Researcher: The binder covers a stretch of β-strands and adjoining loops on the UPF0235 protein COY07_02810, from Bacteria candidate phyla. It is a helical minibinder of 91 residues.

Target sequence: MNTKIVQLIEDLKAKSPLYIRVKVLPKSPKNEVVEVMEDGTYKIRIAAPAEGGKANAELIKFLKKALGANKITILSGKADRLKLIKVT

Starting binder: SLARLSEEDRRITRRSLDAGVEALRRSGGRDRAKARELRADAAMVLMFRLGSAAAVEEFVRGYKGEIHESALPFILDAAREAVREYRARFQ

Structure prediction before any mutation:
Amino acid sequence: MNTKIVQLIEDLKAKSPLYIRVKVLPKSPKNEVVEVMEDGTYKIRIAAPAEGGKANAELIKFLKKALGANKITILSGKADRLKLIKVT
Amino acid sequence: SLARLSEEDRRITRRSLDAGVEALRRSGGRDRAKARELRADAAMVLMFRLGSAAAVEEFVRGYKGEIHESALPFILDAAREAVREYRARFQ
């Protein structure tokens, strides 16, 4: 189990809504949390191209499943690789 | 500092603040948890984009044309809470 994902699941259990910063790496062979950057940003590989909102849709699906969340909302950064995400 | 907000961020911020005020008006002040969540959403977006508590407060104080003035103390209070949460999580 990825330690970074486990911590995020525990944070969600402790407090909802949970807000996270995510930096997306699109066009990847699989969806995975790569690291937590020094500023607390979760670097995440997404198995989808950036175009047409495809990476966003895949990110939402990935996080919802990985975190057991009811809803994933991109609050800011829909057109950017750096995103503010609300998890409920 | 306000020049760093995209139109998307302004829309999301406005919608969240307006929805929070409306939730309180409809409930006669009873639905404070929902209103606080919506205020927090707006404050988190502002911190994400502006990067400082002072810039967030300046933006909220200058937001007069789009929210009722009586809601300003309520929004500033929630903004301060969200700033503390943001700093704790992303530092």

What does that surface offer?

Modeller: The target's strands present Tyr19, Arg21, Leu75, Ser76, Leu84 and Lys86, with Asp11, Lys15 and Asp80 adding charges nearby. The binder meets them mainly with helices 2 and 4. Every structure and outcome here is computed, with binding judged from modelled interfaces and never measured. Each candidate is compared with the template, the best design so far.

Researcher: Take E8Q with R89N. Binder Glu8 grazes target Lys78, while Arg89 forms a salt bridge with target Asp11 and a hydrogen bond to Tyr19's backbone.

Modeller: The pair is predicted to be neutral, so the template stays. Gln8 still grazes Lys78, and Asn89 has no steady contact. Arginine's interactions seem dispensable in this setting.

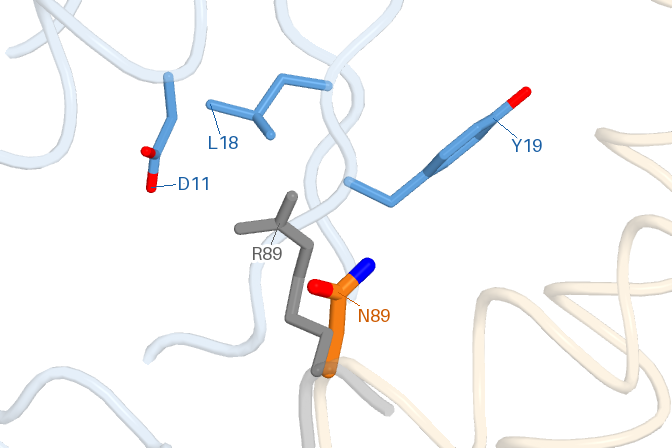
R89N near target Asp11, Leu18 and Tyr19, with the old side chain gray, the new one orange and target residues blue. Only one of the repeated predictions is pictured each time, with dashes for its possible hydrogen bonds; the discussion ignores those that don't recur across predictions.

Researcher: What about E8W with R49E? Binder Glu8 skims the target, and Arg49 hydrogen-bonds to target Ser76 and pairs with Asp80.

Modeller: Predicted affinity is about the same. Trp8 only brushes target Leu75, Ser76 and Gly77. Glu49 keeps the hydrogen bond but loses the salt bridge, which apparently contributes little.

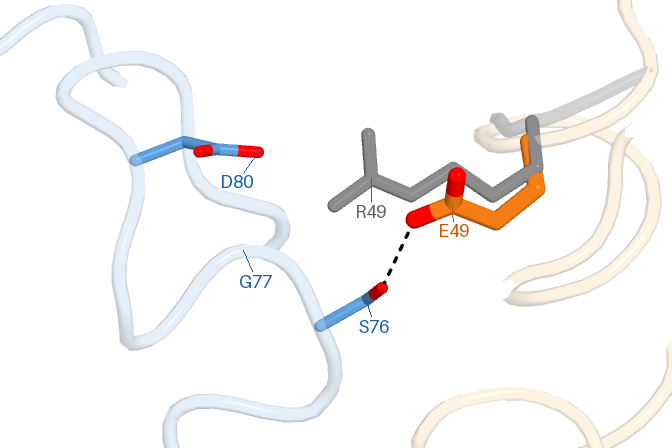
R49E beside target Ser76, Gly77 and Asp80.

Researcher: And D9Y with V45A? In helix 1, Asp9 hydrogen-bonds to target Ser76; in helix 2, Val45 rests against Leu75 and Ser76.

Modeller: Predicted affinity hardly moves. Both new residues touch the target only lightly, so neither original contact looks essential.

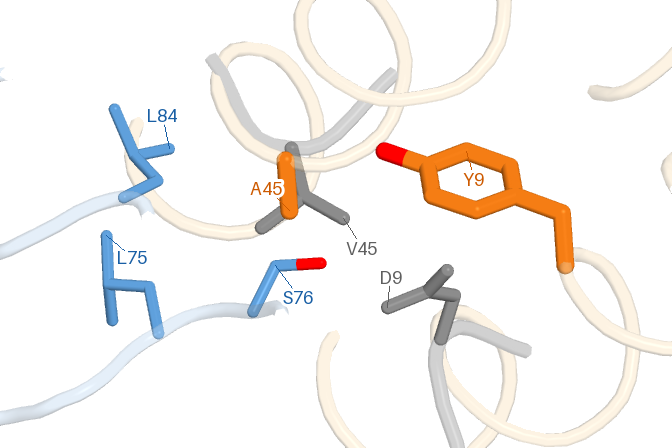
V45A and D9Y with target Leu75, Ser76 and Leu84.

Researcher: Consider F48L with E85Q. Binder Phe48 lies against target Arg21, Ser76, Leu82, Lys83 and Leu84, and Glu85 in helix 4 pairs with Lys15.

Modeller: Predicted affinity is lower. Leu48 retains only Arg21, and Gln85 merely brushes Lys15. Leucine probably cannot cover the patch as a broad ring does, though the lost salt bridge may also count.

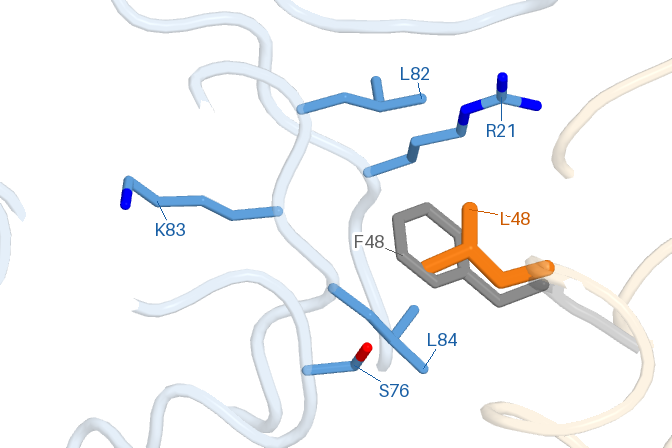
F48L among target Arg21, Ser76, Leu82, Lys83 and Leu84.

Researcher: How do M44Y and R49K fare? Binder Met44 leans on target Tyr19, and Arg49 engages Ser76 and Asp80.

Modeller: Together they are computed to be neutral. Tyr44 still covers Tyr19, and Lys49 keeps only the salt bridge. Binder Phe90 gains target Gly40 as Val45 loses Ser76. These similar side chains seem to do similar jobs.

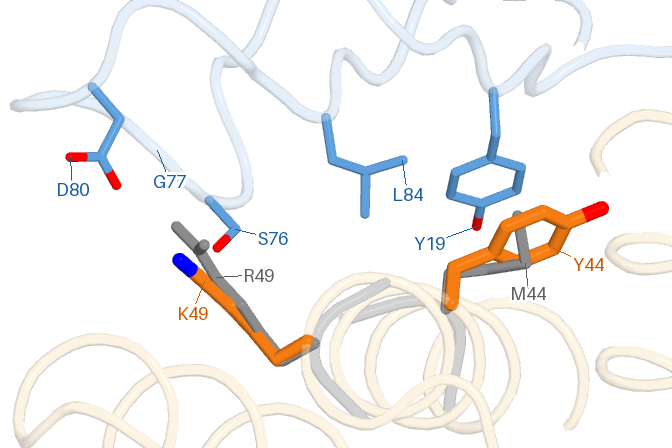
R49K and M44Y with target Tyr19, Ser76, Gly77, Asp80 and Leu84.

Researcher: Try D41E with F90L. Asp41, in helix 2, hydrogen-bonds to target Tyr19, touches Leu75 and forms a salt bridge with Lys86. Phe90, in the terminal loop, sits against Ile20 and Arg21.

Modeller: This pair is expected to reduce affinity. Glu41 keeps the salt bridge but loses the Tyr19 bond, perhaps through its extra length. Leu90 shifts to target Asp39 and Gly40, while binder Tyr86 gains packing against Arg21 and Val45 loses Ser76. Either edit could be responsible.

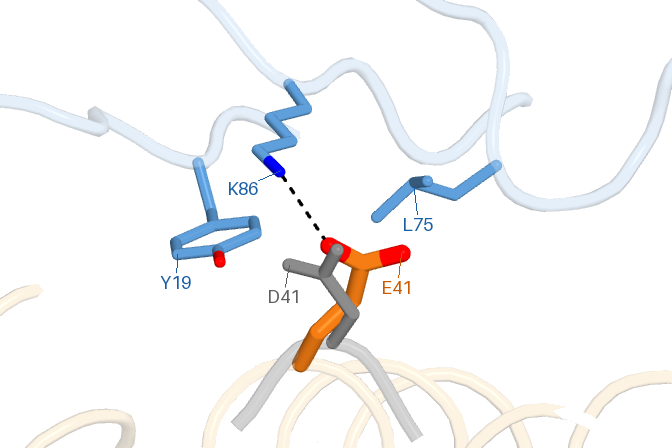
D41E beside target Tyr19, Leu75 and Lys86.

Researcher: What of S16N with A23V? Both sit in binder helix 1, without steady target contacts.

Modeller: Predicted affinity rises, and both edits enter the template. Neither new residue engages the target, so contacts do not explain the gain.

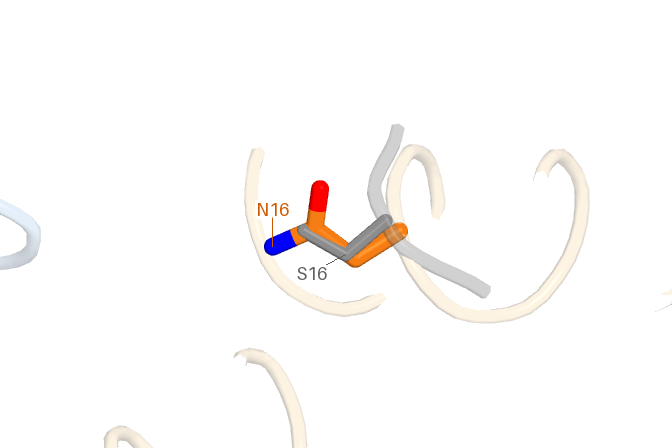
S16N, with no target residue close enough to draw.

Researcher: Now E37S with R89Y. Glu37, in helix 2, touches target Pro17 and pairs with Lys86. Arg89 contacts Asp11, Leu18 and Tyr19's backbone.

Modeller: Predicted affinity falls sharply. Ser37 only grazes Tyr19 and Lys86, while Tyr89 lies against Leu18 and Tyr19. Both salt bridges are gone. Since losing Arg89 was tolerated earlier, I suspect Glu37, but tyrosine's bulk could also matter.

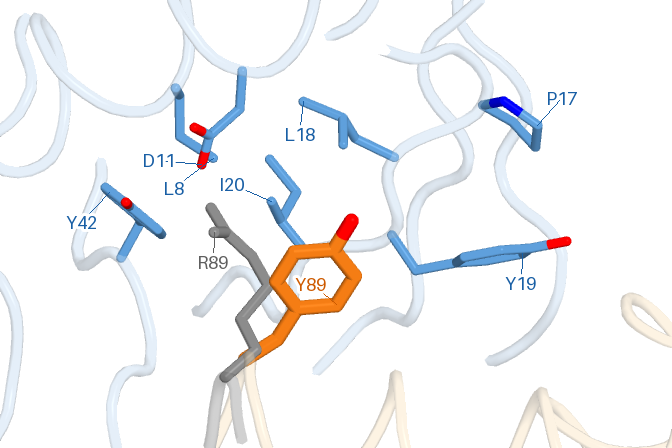
R89Y amid target Leu8, Asp11, Pro17, Leu18, Tyr19, Ile20 and Tyr42.

Researcher: And A55L with E69A? Binder Ala55 in helix 3 and Glu69 in helix 4 have no steady hold on the target.

Modeller: Predicted affinity is much higher, and this candidate becomes the template. Neither new residue makes steady contact, and binder Lys34 coming near the like-charged target Lys86 is no explanation. Leucine and alanine suit helices, so they may stabilize the binder's fold.

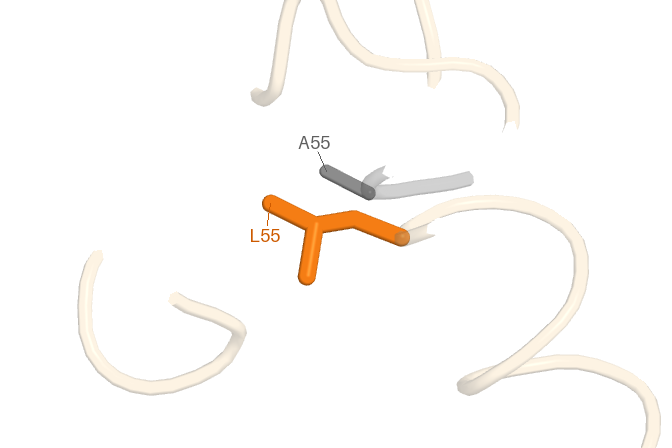
A55L, with no target residue within drawing range.

Researcher: What happens with E8P and R89N? Binder Glu8 skims target Lys78, and Arg89 bonds to Asp11 and Tyr19's backbone.

Modeller: The combination is computed to be strongly unfavorable. Neither new residue holds the target, binder Phe90 loses target Gly40, and Lys34 leaves Lys86. R89N was tolerated alongside E8Q, so proline disturbing helix 1 is a plausible cause, although the template has also changed.

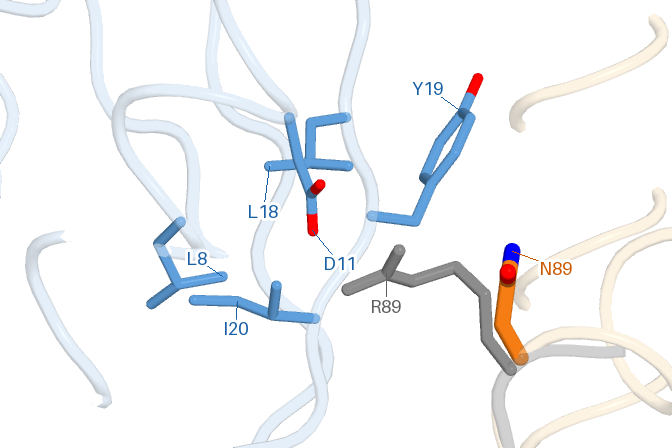
R89N near target Leu8, Asp11, Leu18, Tyr19 and Ile20.

Researcher: Take R39Y alone. Binder Arg39 is in helix 2 but has no steady target contact.

Modeller: It is predicted to be beneficial and joins the template. Tyr39 makes no steady contact either. Binder Lys34 moves away from target Lys86, possibly easing repulsion, and Phe90 loses Gly40. Any benefit appears indirect.

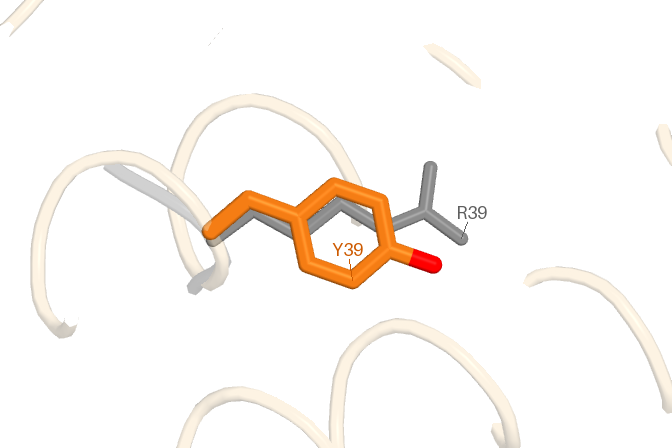
R39Y, with no target residue near enough to show.

Researcher: What about D41L? Binder Asp41 bonds to target Tyr19 and Lys86 and touches Leu75.

Modeller: Predicted affinity is far lower. Leu41 packs against the same residues but offers no hydrogen bond or charge. Binder Glu37 also loses Pro17 and Lys86, though Phe90 gains Tyr19. Packing apparently cannot replace the acidic pairing around Lys86.

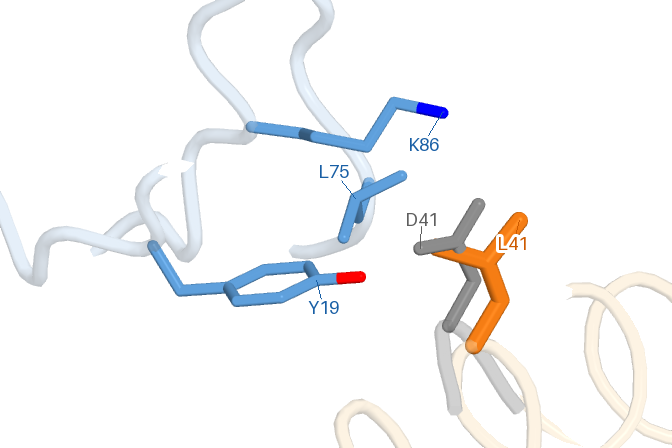
D41L against target Tyr19, Leu75 and Lys86.

Researcher: Consider F48K with E85R. Binder Phe48 spans the patch from target Arg21 to Leu84, and Glu85 pairs with Lys15.

Modeller: They are expected to reduce affinity greatly. Lys48 touches Leu82, Lys83 and Leu84 and bonds to Leu82's backbone, but loses Arg21 and Ser76. Arg85 contacts Tyr19 and Pro17's backbone while sitting against the like-charged Lys15. Binder Arg49 loses its Ser76 bond too. Losing the ring and adding positive charge near basic residues may both hurt.

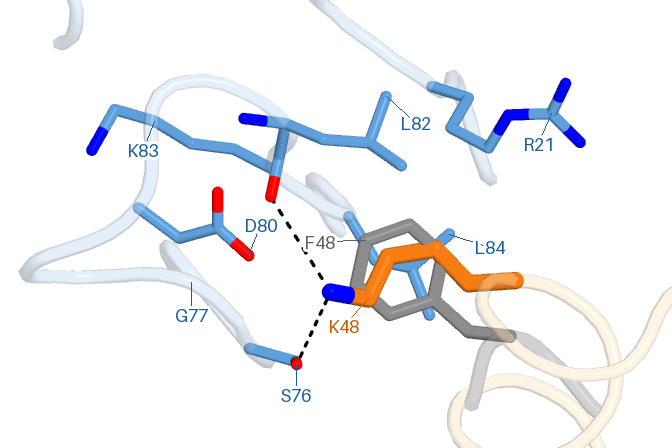
F48K among target Arg21, Ser76, Gly77, Asp80, Leu82, Lys83 and Leu84.

Researcher: How about T13V with V45I? Thr13, in helix 1, has no steady contact, and Val45 rests on target Leu75 and Ser76.

Modeller: Predicted affinity is essentially unchanged. Val13 remains unengaged, and Ile45 keeps valine's partners. With alanine also tolerated, position 45 seems relaxed about size.

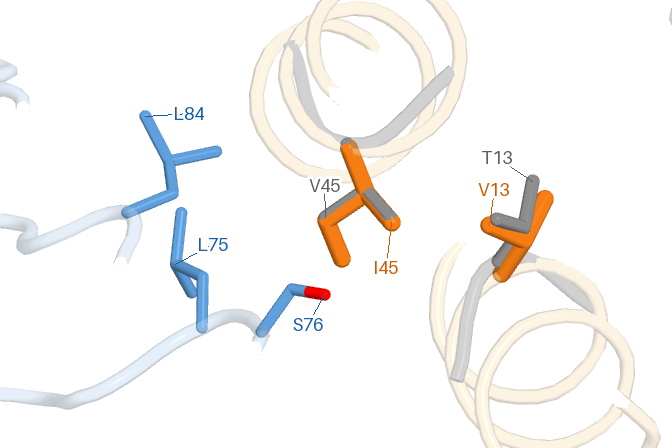
V45I and T13V with target Leu75, Ser76 and Leu84.

Researcher: And I12S? Ile12, in binder helix 1, just brushes target Leu75.

Modeller: That edit is predicted to be neutral. Ser12 brushes Leu75 too, and such a marginal contact probably needs no particular chemistry.

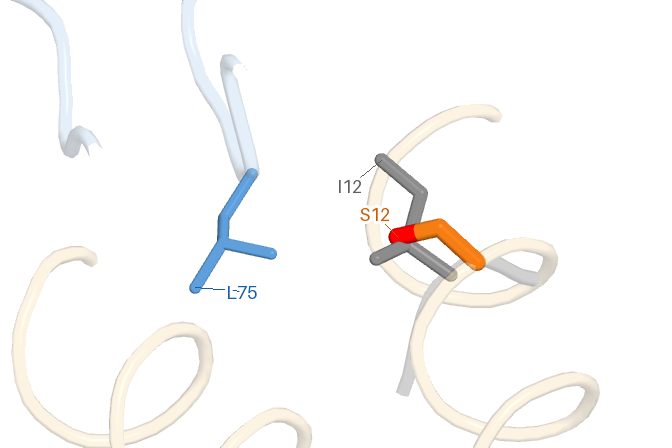
I12S near target Leu75.

Researcher: Try E85Y with Q91K. Binder Glu85 pairs with target Lys15, and the terminal Gln91 grazes target Asp39.

Modeller: Predicted affinity holds level, so neither edit is kept. Tyr85 trades the salt bridge for packing against Tyr19 and a bond to its backbone. Lys91 settles against Asp39 with a hydrogen bond between backbones. The gains may offset the loss, or none may matter much.

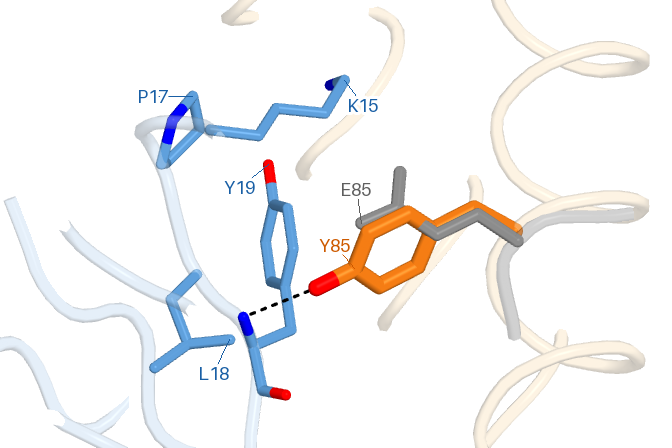
E85Y beside target Lys15, Pro17, Leu18 and Tyr19.

Researcher: What does D41Y do? The binder's aspartate links target Tyr19, Leu75 and Lys86.

Modeller: It is predicted to be strongly deleterious. Tyr41 packs against Leu75 and Lys86 without the polar bonds, and binder Glu37 again loses Pro17 and Lys86. Glu85 and Phe90 gain packing against Tyr19, evidently too little to compensate. As with leucine, the missing carboxylate is the likely problem.

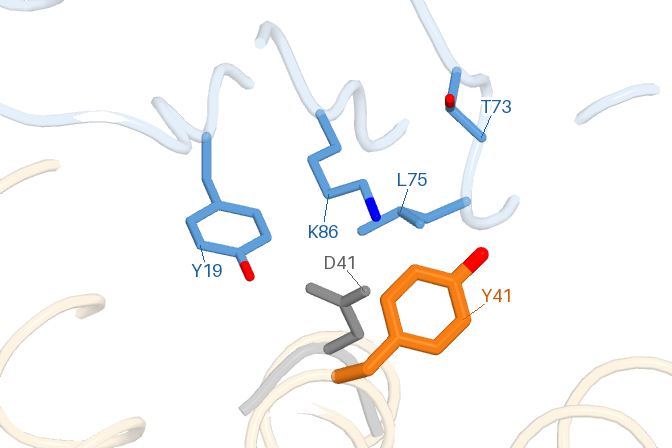
D41Y with target Tyr19, Thr73, Leu75 and Lys86.

Researcher: And M44F, where the binder's methionine lies against target Tyr19?

Modeller: There is no real change in predicted affinity. Phe44 covers Tyr19, as methionine and tyrosine do, suggesting that various large side chains suffice.

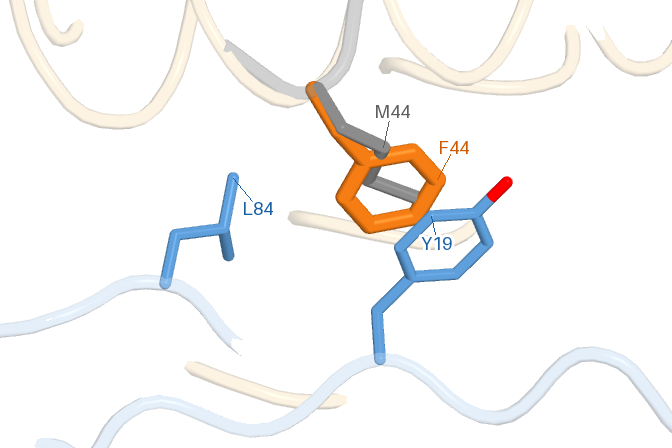
M44F beside target Tyr19 and Leu84.

Researcher: What about R49Y with F90L? Binder Arg49 bonds to target Ser76 and Asp80, and Phe90 rests on Ile20 and Arg21.

Modeller: The pair is computed to be unfavorable. Tyr49 packs against Ser76 and keeps that hydrogen bond, but loses Asp80. Leu90 touches Tyr19, Ile20 and Arg21, with a backbone hydrogen bond to Arg21. Both candidates carrying F90L lose predicted affinity, hinting that the ring matters, though the edit never appears alone.

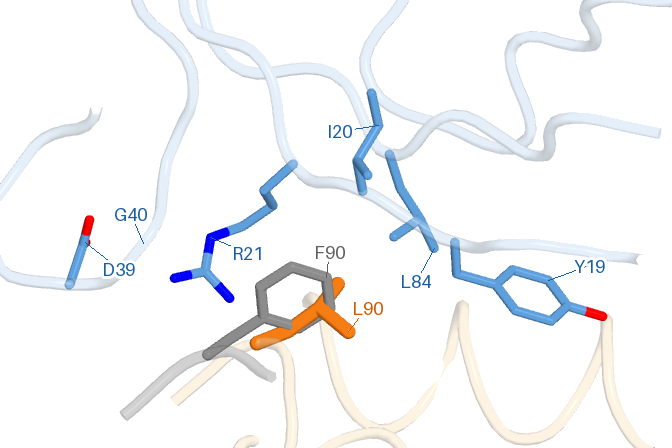
F90L among target Tyr19, Ile20, Arg21, Asp39, Gly40 and Leu84.

Researcher: Which design comes out best overall?

Modeller: The template carrying S16N, A23V, R39Y, A55L and E69A. Its predicted affinity is far higher than the starting binder's, and its modelled interface is confident. That interface is nearly unchanged, since none of these edits makes steady contact with the target.

Final binder: SLARLSEEDRRITRRNLDAGVEVLRRSGGRDRAKARELYADAAMVLMFRLGSAALVEEFVRGYKGEIHASALPFILDAAREAVREYRARFQ

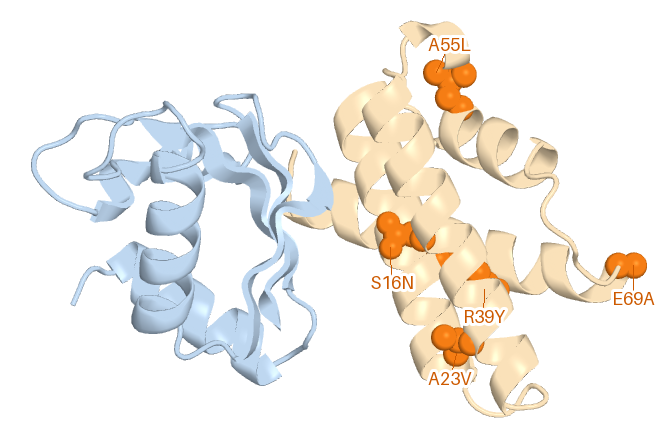
The final complex, with the target pale blue, the binder pale orange and side chains that differ from the start as orange spheres.

Researcher: So what does this target want from a binder?

Modeller: Most clearly, the predictions favor aspartate at binder position 41, linking target Tyr19 and Lys86, probably supported by Glu37. They also favor Phe48 across the patch between target Arg21 and Leu84, and Phe90 against Ile20 and Arg21, although those cases rest on paired edits.

Position 44 accepts methionine or an aromatic, and position 45 takes small or branched hydrophobic residues. The salt bridges from binder Arg49, Glu85 and Arg89 can each be lost in some candidate without a predicted cost. The predictions argue against large uncharged residues at 41 and, less certainly, against proline at 8 or positive charge at 48 and 85. They favor keeping the central contacts intact while refining the helices outside the interface, where all the computed gains arise.